# Reshaping an antibody interface against a DUF1573 domain-containing protein

The starting design is an antibody Fv that sits across strands and loops of a DUF1573 domain-containing protein from Odoribacteraceae.

Target: MYKIILSLLCILGYSCTAPKPDLVLSTSIYDFGILETNHIYKGAVIIKNAGKGVLKIQAVDPDCSCTDVSVTKKELSAGDTCLLKFIYNTHLKSGKYENYICITANTDSLVHILQINSLVDL

Starting design: VH: EVQLVQSGAEVKKPGDSLKISCKGSGYTFIYYSIGWVRQKPGKGLEWMGIINTYRGDTRYSPSSLGQVSISVDKSISTAYLQWSSLKASDTAMYYCARISGWSGGYLNAEPIAYWGQGTLVTVSS VL: QSVLTQPPSVSAAPGQKVTISCSGSNSLIFYAEISWYQQLPETAPKLLIYEDDKRASGIPDRFSGSKSGTSATLGITGLQTGDEADYYCGTIDVALQQIVFGTGTKVTVL

Predicted starting complex, target first:
């Protein structure tokens, strides 16, 4: 009787929801600044799982064939980090550019956006 | 050819001010940032900081912040490293380096392919 | 921790092989790209290796880079007296936005 009551109190004090991941980018805007045309530039930002659940990165998709993107881990334990790495090719570019990387994950907000800025061939 | 040419060696006393220079040639100066690297006698290479040559914004290493000033005169393709009051511990070789693609605190992963020849600064009483 | 640790010195006879280790955190080594620099006496550093294992222009194939886990390695085969120099690894700490150099290794040719 006493042990059953104590177990019920522990259950009532428990969160009934599954732990949730929370994807946080070190920045939502990456600014390359002034770049030469017909060059390759590398950048990276940090992805952090600020949540309590396991973060699963399902896809990373650039808006342009000019950008190649990868992550160093696809699954992050609570509090863990990884790098979102990208290679930006300025081939035949001239002027101001805003490019986007879409990150799809198992979060309540399914999609996360990194904006990449450059001013090419000033 | 890409060149970074630094000002000549300096012999100074503690408390003196000093401004050393790094002139870039053979490339479009405003397309690249200039970084500074210190090497104290018998020690390794130590990153000091960087300047965006078009905008003039800077980022300093923790050991350099508040100790030196990095500046640029883009009209003559020249970056500077400056002390208001030298210490004996500032005795070192100082190198400038060309850094690709930096703007506003985001370094990329490019290697340092172009270095200045170095400026030896000696601070002694 | 933004430290890249190297052995203080290594030595070998001419024609032999030396290896120089560079150790650090996952964020400095495993997830980042490592460069290697040679500094001959009284000269500026010279880029040897970039992107972990790619030789810079004009660098002989006696110089090689590799990386495993939290350790990067510079290899020098066919050691020559002209290889007597200080060697540094380098990378970018993305979190701190700083360039980080290794502690340096003196290569002595016996």
């Amino acid at each position: 009787m006493y042990k059953i009551i104590l177990s019920l109190l522990c259950i009532l004090g428990y969160s009934c929801t599954a732990p949730k991941p929370d994807l946080v980018l070190s920045t939502s805007i990456y600014d390359f600044g002034i770049l030469e045309t017909n060059h390759i530039y590398k950048g990276a930002v940090i992805i952090k799982n600020a949540g309590k659940g396991v973060l699963k990165i399902q896809a990373v998709d650039p808006d342009c064939s000019c950008t190649d993107v990868s992550v160093t881990k696809k699954e992050l334990s609570a509090g863990d980090t990884c790098l979102l790495k990208f290679i930006y090719n300025t081939h035949l570019k001239s002027g101001k550019y805003e490019n986007y990387i879409c990150i799809t994950a198992n979060t309540d907000s399914l999609v996360h956006i990194l904006q990449i800025n450059s001013l090419v061939d000033l | 050819e890409v060149q970074l040419v630094q000002s000549g060696a300096e012999v100074k006393k503690p408390g003196d001010s000093l401004k050393i220079s790094c002139k870039g040639s053979g490339y479009t100066f405003i397309y690249y940032s200039i970084g500074w690297v210190r090497q104290k006698p018998g020690k390794g290479l130590e990153w000091m900081g960087i300047i965006n040559t078009y905008r003039g914004d800077t980022r300093y290493s923790p050991s350099s912040l508040g100790q030196v000033s990095i500046s640029v005169d883009k009209s003559i393709s020249t970056a500077y490293l400056q002390w208001s009051s030298l210490k004996a511990s500032d005795t070192a070789m100082y190198y400038c380096a060309r850094i690709s693609g930096w703007s506003g605190g985001y370094l990329n992963a490019e290697p340092i392919a172009y270095w200045g020849q170095g400026t030896l600064v000696t601070v002694s009483s | 921790q933004s430290v890249l640790t190297q052995p203080p010195s290594v030595s070998a006879a001419p024609g032999q092989k030396v290896t120089i280790s560079c150790s650090g955190s996952n964020s400095l080594i495993f997830y980042a790209e490592i460069s290697w620099y040679q500094q001959l006496p009284e000269t500026a550093p010279k880029l040897l290796i970039y992107e972990d294992d790619k030789r810079a222009s004009g660098i002989p194939d006696r110089f090689s880079g590799s990386k495993s886990g939290t350790s990067a390695t510079l290899g020098i085969t066919g050691l020559q007296t002209g290889d007597e120099a200080d060697y540094y690894c380098g990378t970018i700490d993305v979190a701190l936005q700083q360039i980080v150099f290794g502690t340096g290794t003196k290569v002595t040719v016996l």

Numbering is sequential along each chain and follows no antibody scheme. Heavy-chain Y31, Y32 and Y54 cover a patch around target I34, E36 and L122, while CDR-H3 reaches target T27, Y30 and F32. Light-chain E33 and E51 form salt bridges with target K42, and light-chain V94 rests against target A44, I46 and L83. All structures and outcomes here are computed, with nothing measured in a laboratory.

## 1. Heavy-chain Y32L

Heavy-chain Y32, in CDR-H1, lies against target E36 and hydrogen-bonds to it. The leucine variant is predicted to bind far worse, so the starting sequence remains the working design. No reliable pose emerges, but leucine lacks both the ring and the hydroxyl, and probably cannot replace either contact.

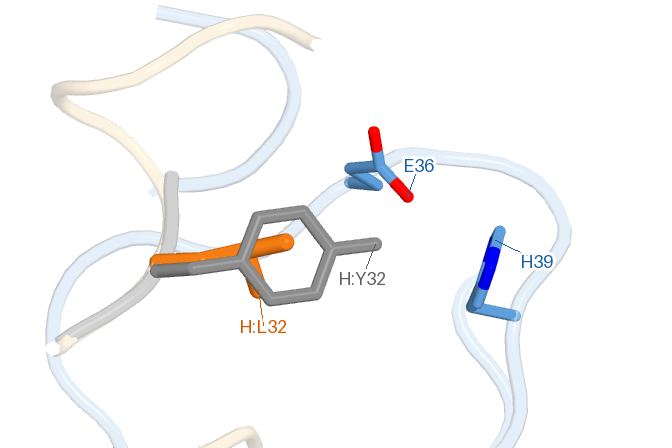
Heavy-chain Y32L is overlaid on the earlier pose near target E36 and H39, with the old side chain gray, the new one orange and target residues blue. Each close-up shows one of several predicted models, with close polar atoms joined by dashes; the description keeps to bonds found in a majority of the models.

## 2. Heavy-chain S100N + S103L + A109V and light-chain I29E

In CDR-H3, heavy-chain S103 rests on target F32, while heavy-chain S100 and A109 only graze target Y41 and K42, respectively. Light-chain I29, in CDR-L1, has no lasting target contact.

The calculation favors the combination, which becomes the working design. Heavy-chain V109 now sits against target G43. Heavy-chain N100 brushes target I40 and Y41, heavy-chain L103 skims target D31, F32 and G33, and light-chain E29 stays unengaged. Valine may fill space over the glycine, but no single swap can be credited.

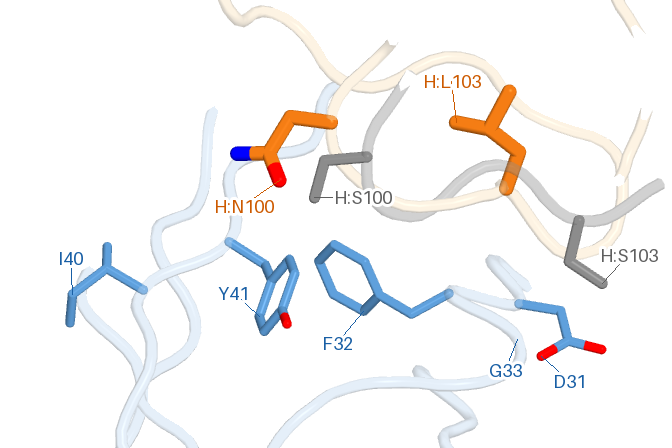
Heavy-chain S103L and S100N are shown with target D31, F32, G33, I40 and Y41.

## 3. Heavy-chain E110H

Heavy-chain E110, in CDR-H3, leans on target K42. Histidine is strongly disfavored by the calculation and is dropped. It makes no stable target contact, and although heavy-chain N108 picks up target K42, heavy-chain L107 loses its backbone hydrogen bond to target Y30 and heavy-chain V109 leaves target G43. Removing a negative charge beside the lysine may unsettle the loop.

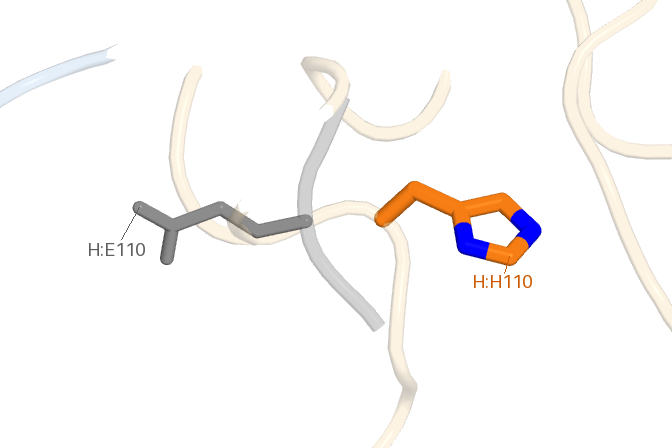
Heavy-chain E110H is shown with the old binder overlaid on the new pose and no target residue close enough to draw.

## 4. Light-chain A32P

Light-chain A32, in CDR-L1, only just reaches target L83. With proline, the design is predicted to bind far better, and the swap is kept. The proline presses against target L83, and its backbone hydrogen-bonds to target K85, although heavy-chain E110 loosens from target K42. The ring plausibly adds nonpolar contact while holding the backbone in a shape suited to that bond.

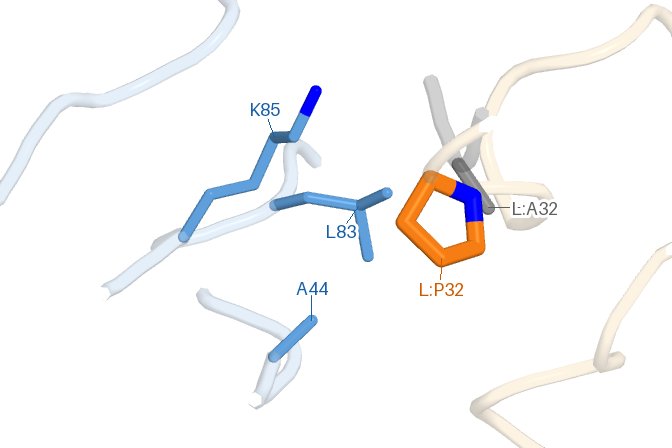
Light-chain A32P appears beside target A44, L83 and K85.

## 5. Heavy-chain E110R

In the working design, heavy-chain E110 now makes only glancing contact with target I40, Y41 and K42. Arginine is predicted to bind much worse, and glutamate stays. The variant cannot be placed with confidence. Together with the histidine result, this suggests that negative charge near target K42 matters even without close packing.

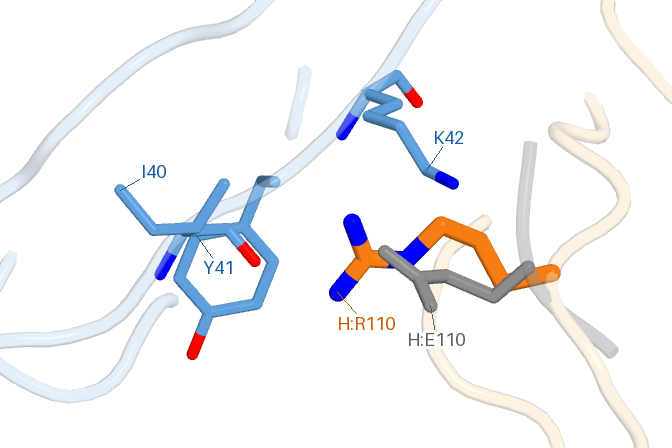
Heavy-chain E110R is overlaid on the earlier pose beside target I40, Y41 and K42.

## 6. Light-chain V94W

Light-chain V94, in CDR-L3, nestles against target A44, V45, I46 and L83. The calculation heavily disfavors tryptophan, which is not kept. There is no dependable pose to inspect, but the large indole is probably too bulky for a nonpolar site that valine already fits.

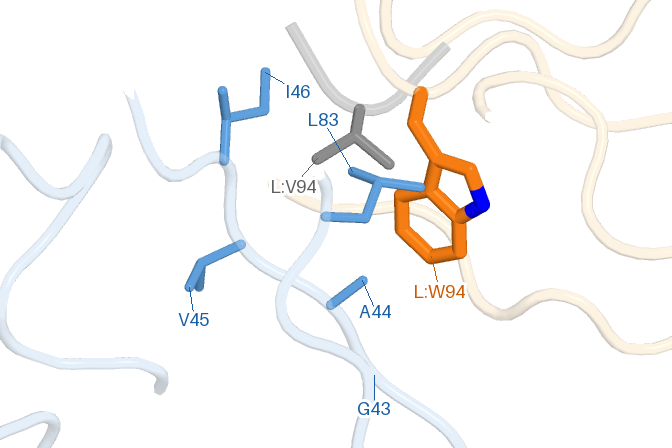
Light-chain V94W is shown among target G43, A44, V45, I46 and L83.

## 7. Heavy-chain L103S

Heavy-chain L103 now lies against target G33, and this swap restores the original serine. The reversion is predicted to bind better and becomes the working design.

Serine contacts target D31 and hydrogen-bonds to its backbone. Heavy-chain Y31 and N100 gain packing with target D121 and Y41, respectively, and heavy-chain Y106 trades its hydrogen bond to target T27 for one to the backbone of target S26. A small hydroxyl seems to suit this stretch of target backbone, so trial 2 may have improved despite its leucine.

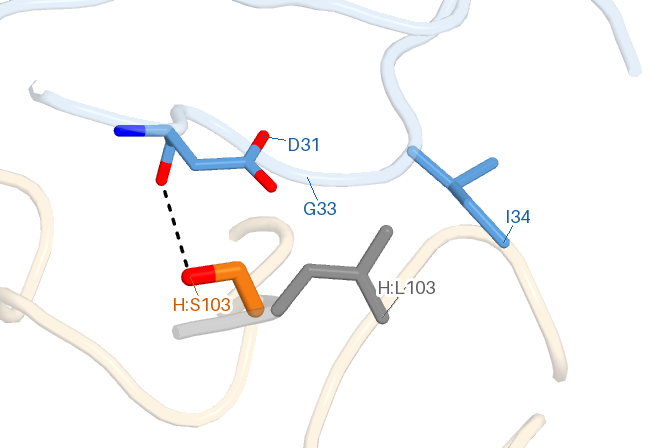
Heavy-chain L103S appears with target D31, G33 and I34.

## 8. Heavy-chain Y54V + N108L and light-chain E29R + P32V

Heavy-chain Y54, in CDR-H2, covers target I34 and L122. Heavy-chain N108 hydrogen-bonds to target Y30 and to the backbone of target F32, a residue it also lies against. Light-chain E29 is near the similarly charged target D80, and light-chain P32 engages target A44, L83 and K85.

This set is strongly disfavored by the calculation and is discarded. Heavy-chain V54 keeps only target I34, and heavy-chain L108 meets target F32 and Y41 without the hydrogen bonds. Light-chain R29 finds no steady partner, light-chain V32 scarcely reaches target L83, and heavy-chain S103 lets go of target D31. Any of these losses could contribute, and the trial cannot separate them.

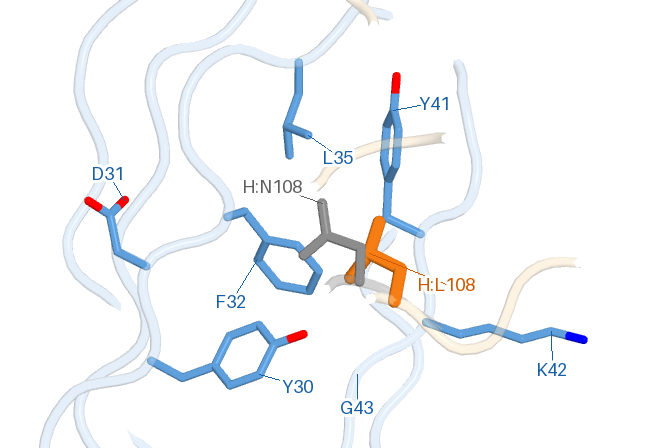
Heavy-chain N108L is shown with nearby target residues, including Y30, F32 and Y41.

## 9. Light-chain F30Y

Light-chain F30, in CDR-L1, rests on target I46 and T81. Predicted binding is essentially unchanged with tyrosine, so phenylalanine stays. Tyrosine still touches target T81 and adds a hydrogen bond to its backbone, but gives up target I46, perhaps an even exchange.

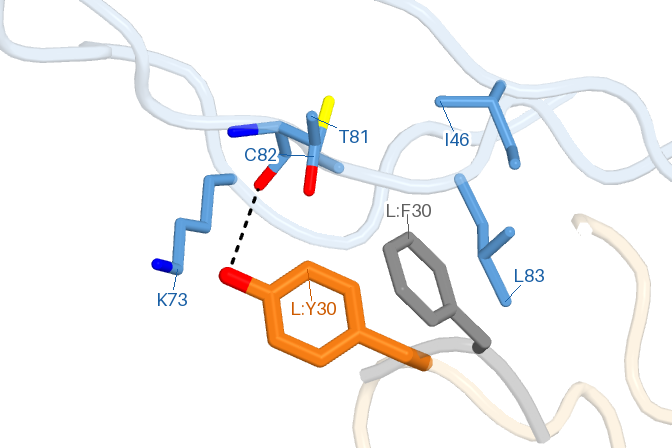
Light-chain F30Y appears near target I46, K73, T81, C82 and L83.

## 10. Light-chain F30G

This swap removes the same ring from target I46 and T81 altogether. The calculation shows no clear preference, and the working design stands. Glycine merely brushes target L83, which suggests that the ring's contacts contribute little.

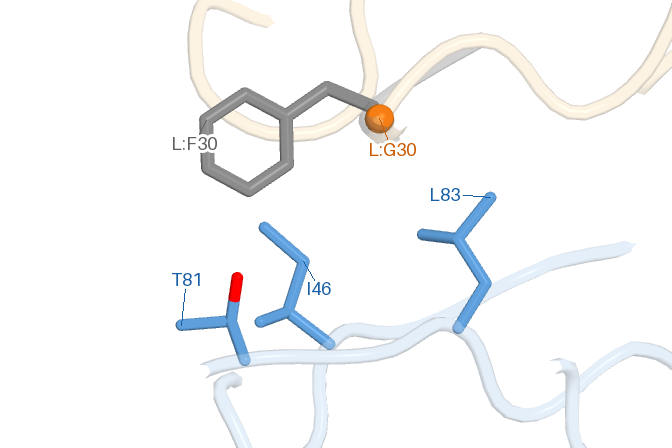
Light-chain F30G is shown with target I46, T81 and L83.

## 11. Light-chain F30V

A short, branched side chain now replaces the ring that covers target I46 and T81. The variant is predicted to bind about equally well and is not adopted. Valine, too, only grazes target L83, so this position appears tolerant of very different sizes.

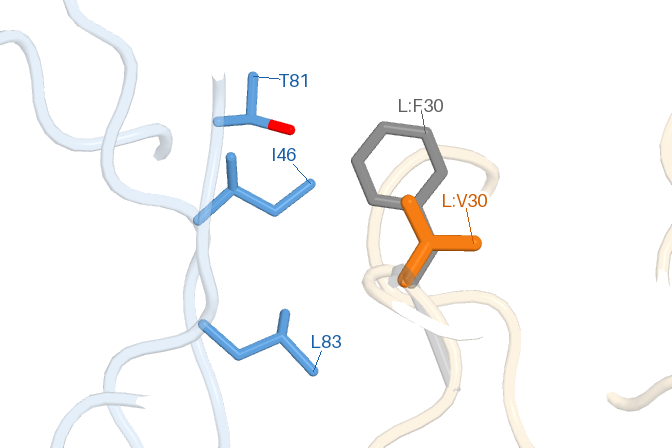
Light-chain F30V is drawn beside target I46, T81 and L83.

## 12. Light-chain Y31D

Light-chain Y31 makes only slight contact with target L83 in the working design. With aspartate, predicted binding is far worse, and tyrosine is retained. Aspartate touches target T72 and forms a backbone hydrogen bond to target K85, so its own contacts do not explain the drop. The cost may be indirect: heavy-chain S103 and Y106 lose hydrogen bonds to target D31 and S26, respectively, though the latter regains one to target T27.

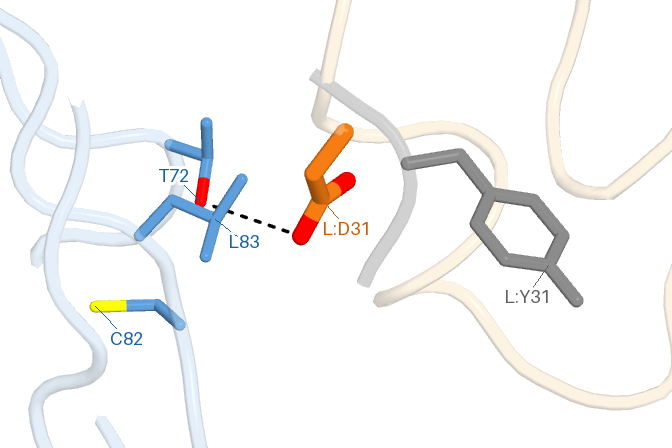
Light-chain Y31D is shown near target T72, C82 and L83, with the old binder overlaid on the new pose.

## 13. Heavy-chain V109Q

Heavy-chain V109 lies over target K42 and G43, sharing a backbone-to-backbone hydrogen bond with the lysine. The calculation sharply disfavors glutamine, so valine remains. Glutamine preserves those contacts and even reaches target A44. However, heavy-chain Y106 loses a hydrogen bond to target S26 and its contact with target V45, while heavy-chain S103 shifts its bond from the backbone of target D31 to the side chain. The longer, polar residue may displace the rest of the loop.

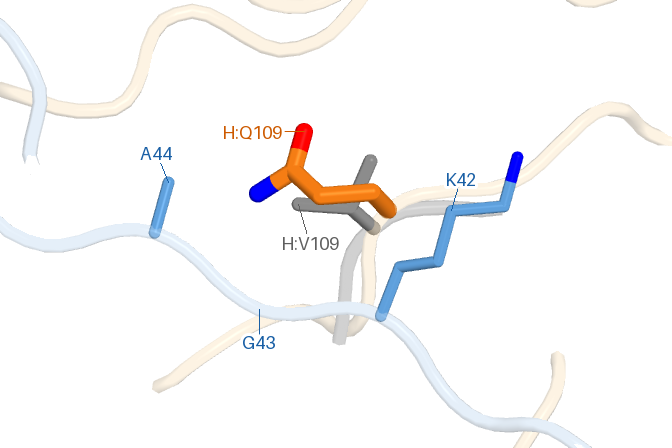
Heavy-chain V109Q appears with target K42, G43 and A44.

## 14. Heavy-chain W102Y and light-chain I92V + L96R + Q98R

Heavy-chain W102, in CDR-H3, skims target F32, and the light-chain residues, all in CDR-L3, have no lasting target contact. The combination is roughly neutral in the calculation and is not carried forward. None of the new side chains engages the target steadily, which probably explains the tolerance. Light-chain P32 gains packing with target K85, while heavy-chain S103 and Y106 lose hydrogen bonds to target D31 and S26. Those same losses are therefore unlikely to explain trial 12 by themselves.

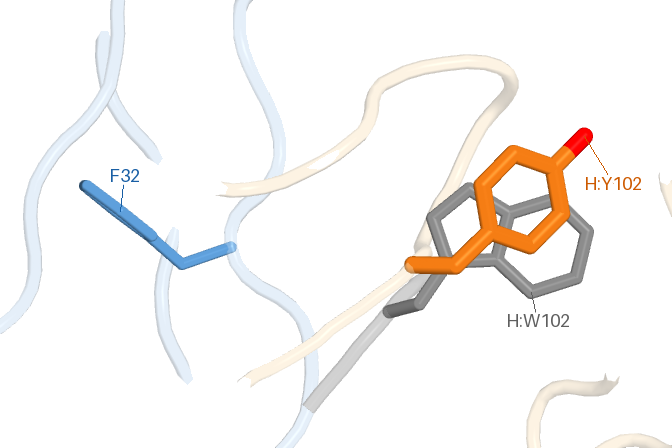
Heavy-chain W102Y is shown beside target F32.

## The resulting design and what the target favors

The best design is that of trial 7, which is predicted to bind far better than the start. It carries heavy-chain S100N + A109V and light-chain I29E + A32P.

Final design: VH: EVQLVQSGAEVKKPGDSLKISCKGSGYTFIYYSIGWVRQKPGKGLEWMGIINTYRGDTRYSPSSLGQVSISVDKSISTAYLQWSSLKASDTAMYYCARINGWSGGYLNVEPIAYWGQGTLVTVSS VL: QSVLTQPPSVSAAPGQKVTISCSGSNSLEFYPEISWYQQLPETAPKLLIYEDDKRASGIPDRFSGSKSGTSATLGITGLQTGDEADYYCGTIDVALQQIVFGTGTKVTVL

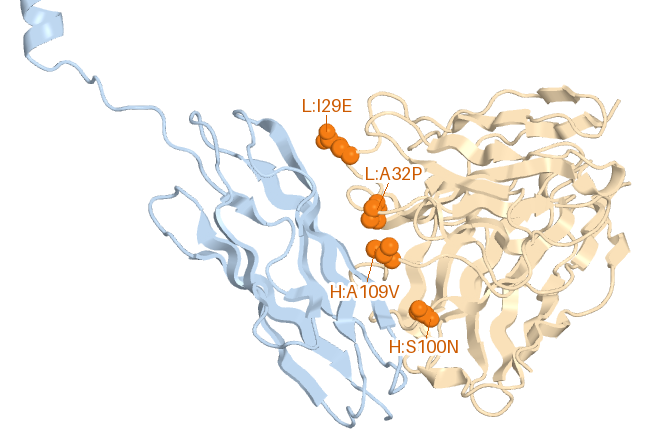
The whole final complex shows the target in pale blue and the binder in pale orange, with side chains that differ from the start as orange spheres.

The predictions favor compact nonpolar residues against target A44 and L83: proline at light-chain 32, the clearest single gain, and valine at light-chain 94. Along CDR-H3, they favor a small hydroxyl at heavy-chain 103 beside target D31, and valine over glutamine at heavy-chain 109. Tyrosine is preferred at heavy-chain 32, facing target E36, and glutamate at heavy-chain 110, near target K42. The modelled interface also rests on the salt bridges from light-chain E33 and E51 to that lysine, the rings of heavy-chain Y31, Y54 and Y106, and the hydrogen bonds of heavy-chain N108, although none of these is tested alone.

The predictions argue against leucine at heavy-chain 32 or 103, a long polar residue at heavy-chain 109, histidine or arginine at heavy-chain 110, aspartate at light-chain 31 and great bulk at light-chain 94. Light-chain 30, despite touching the target, accepts large and small side chains with little change in predicted binding.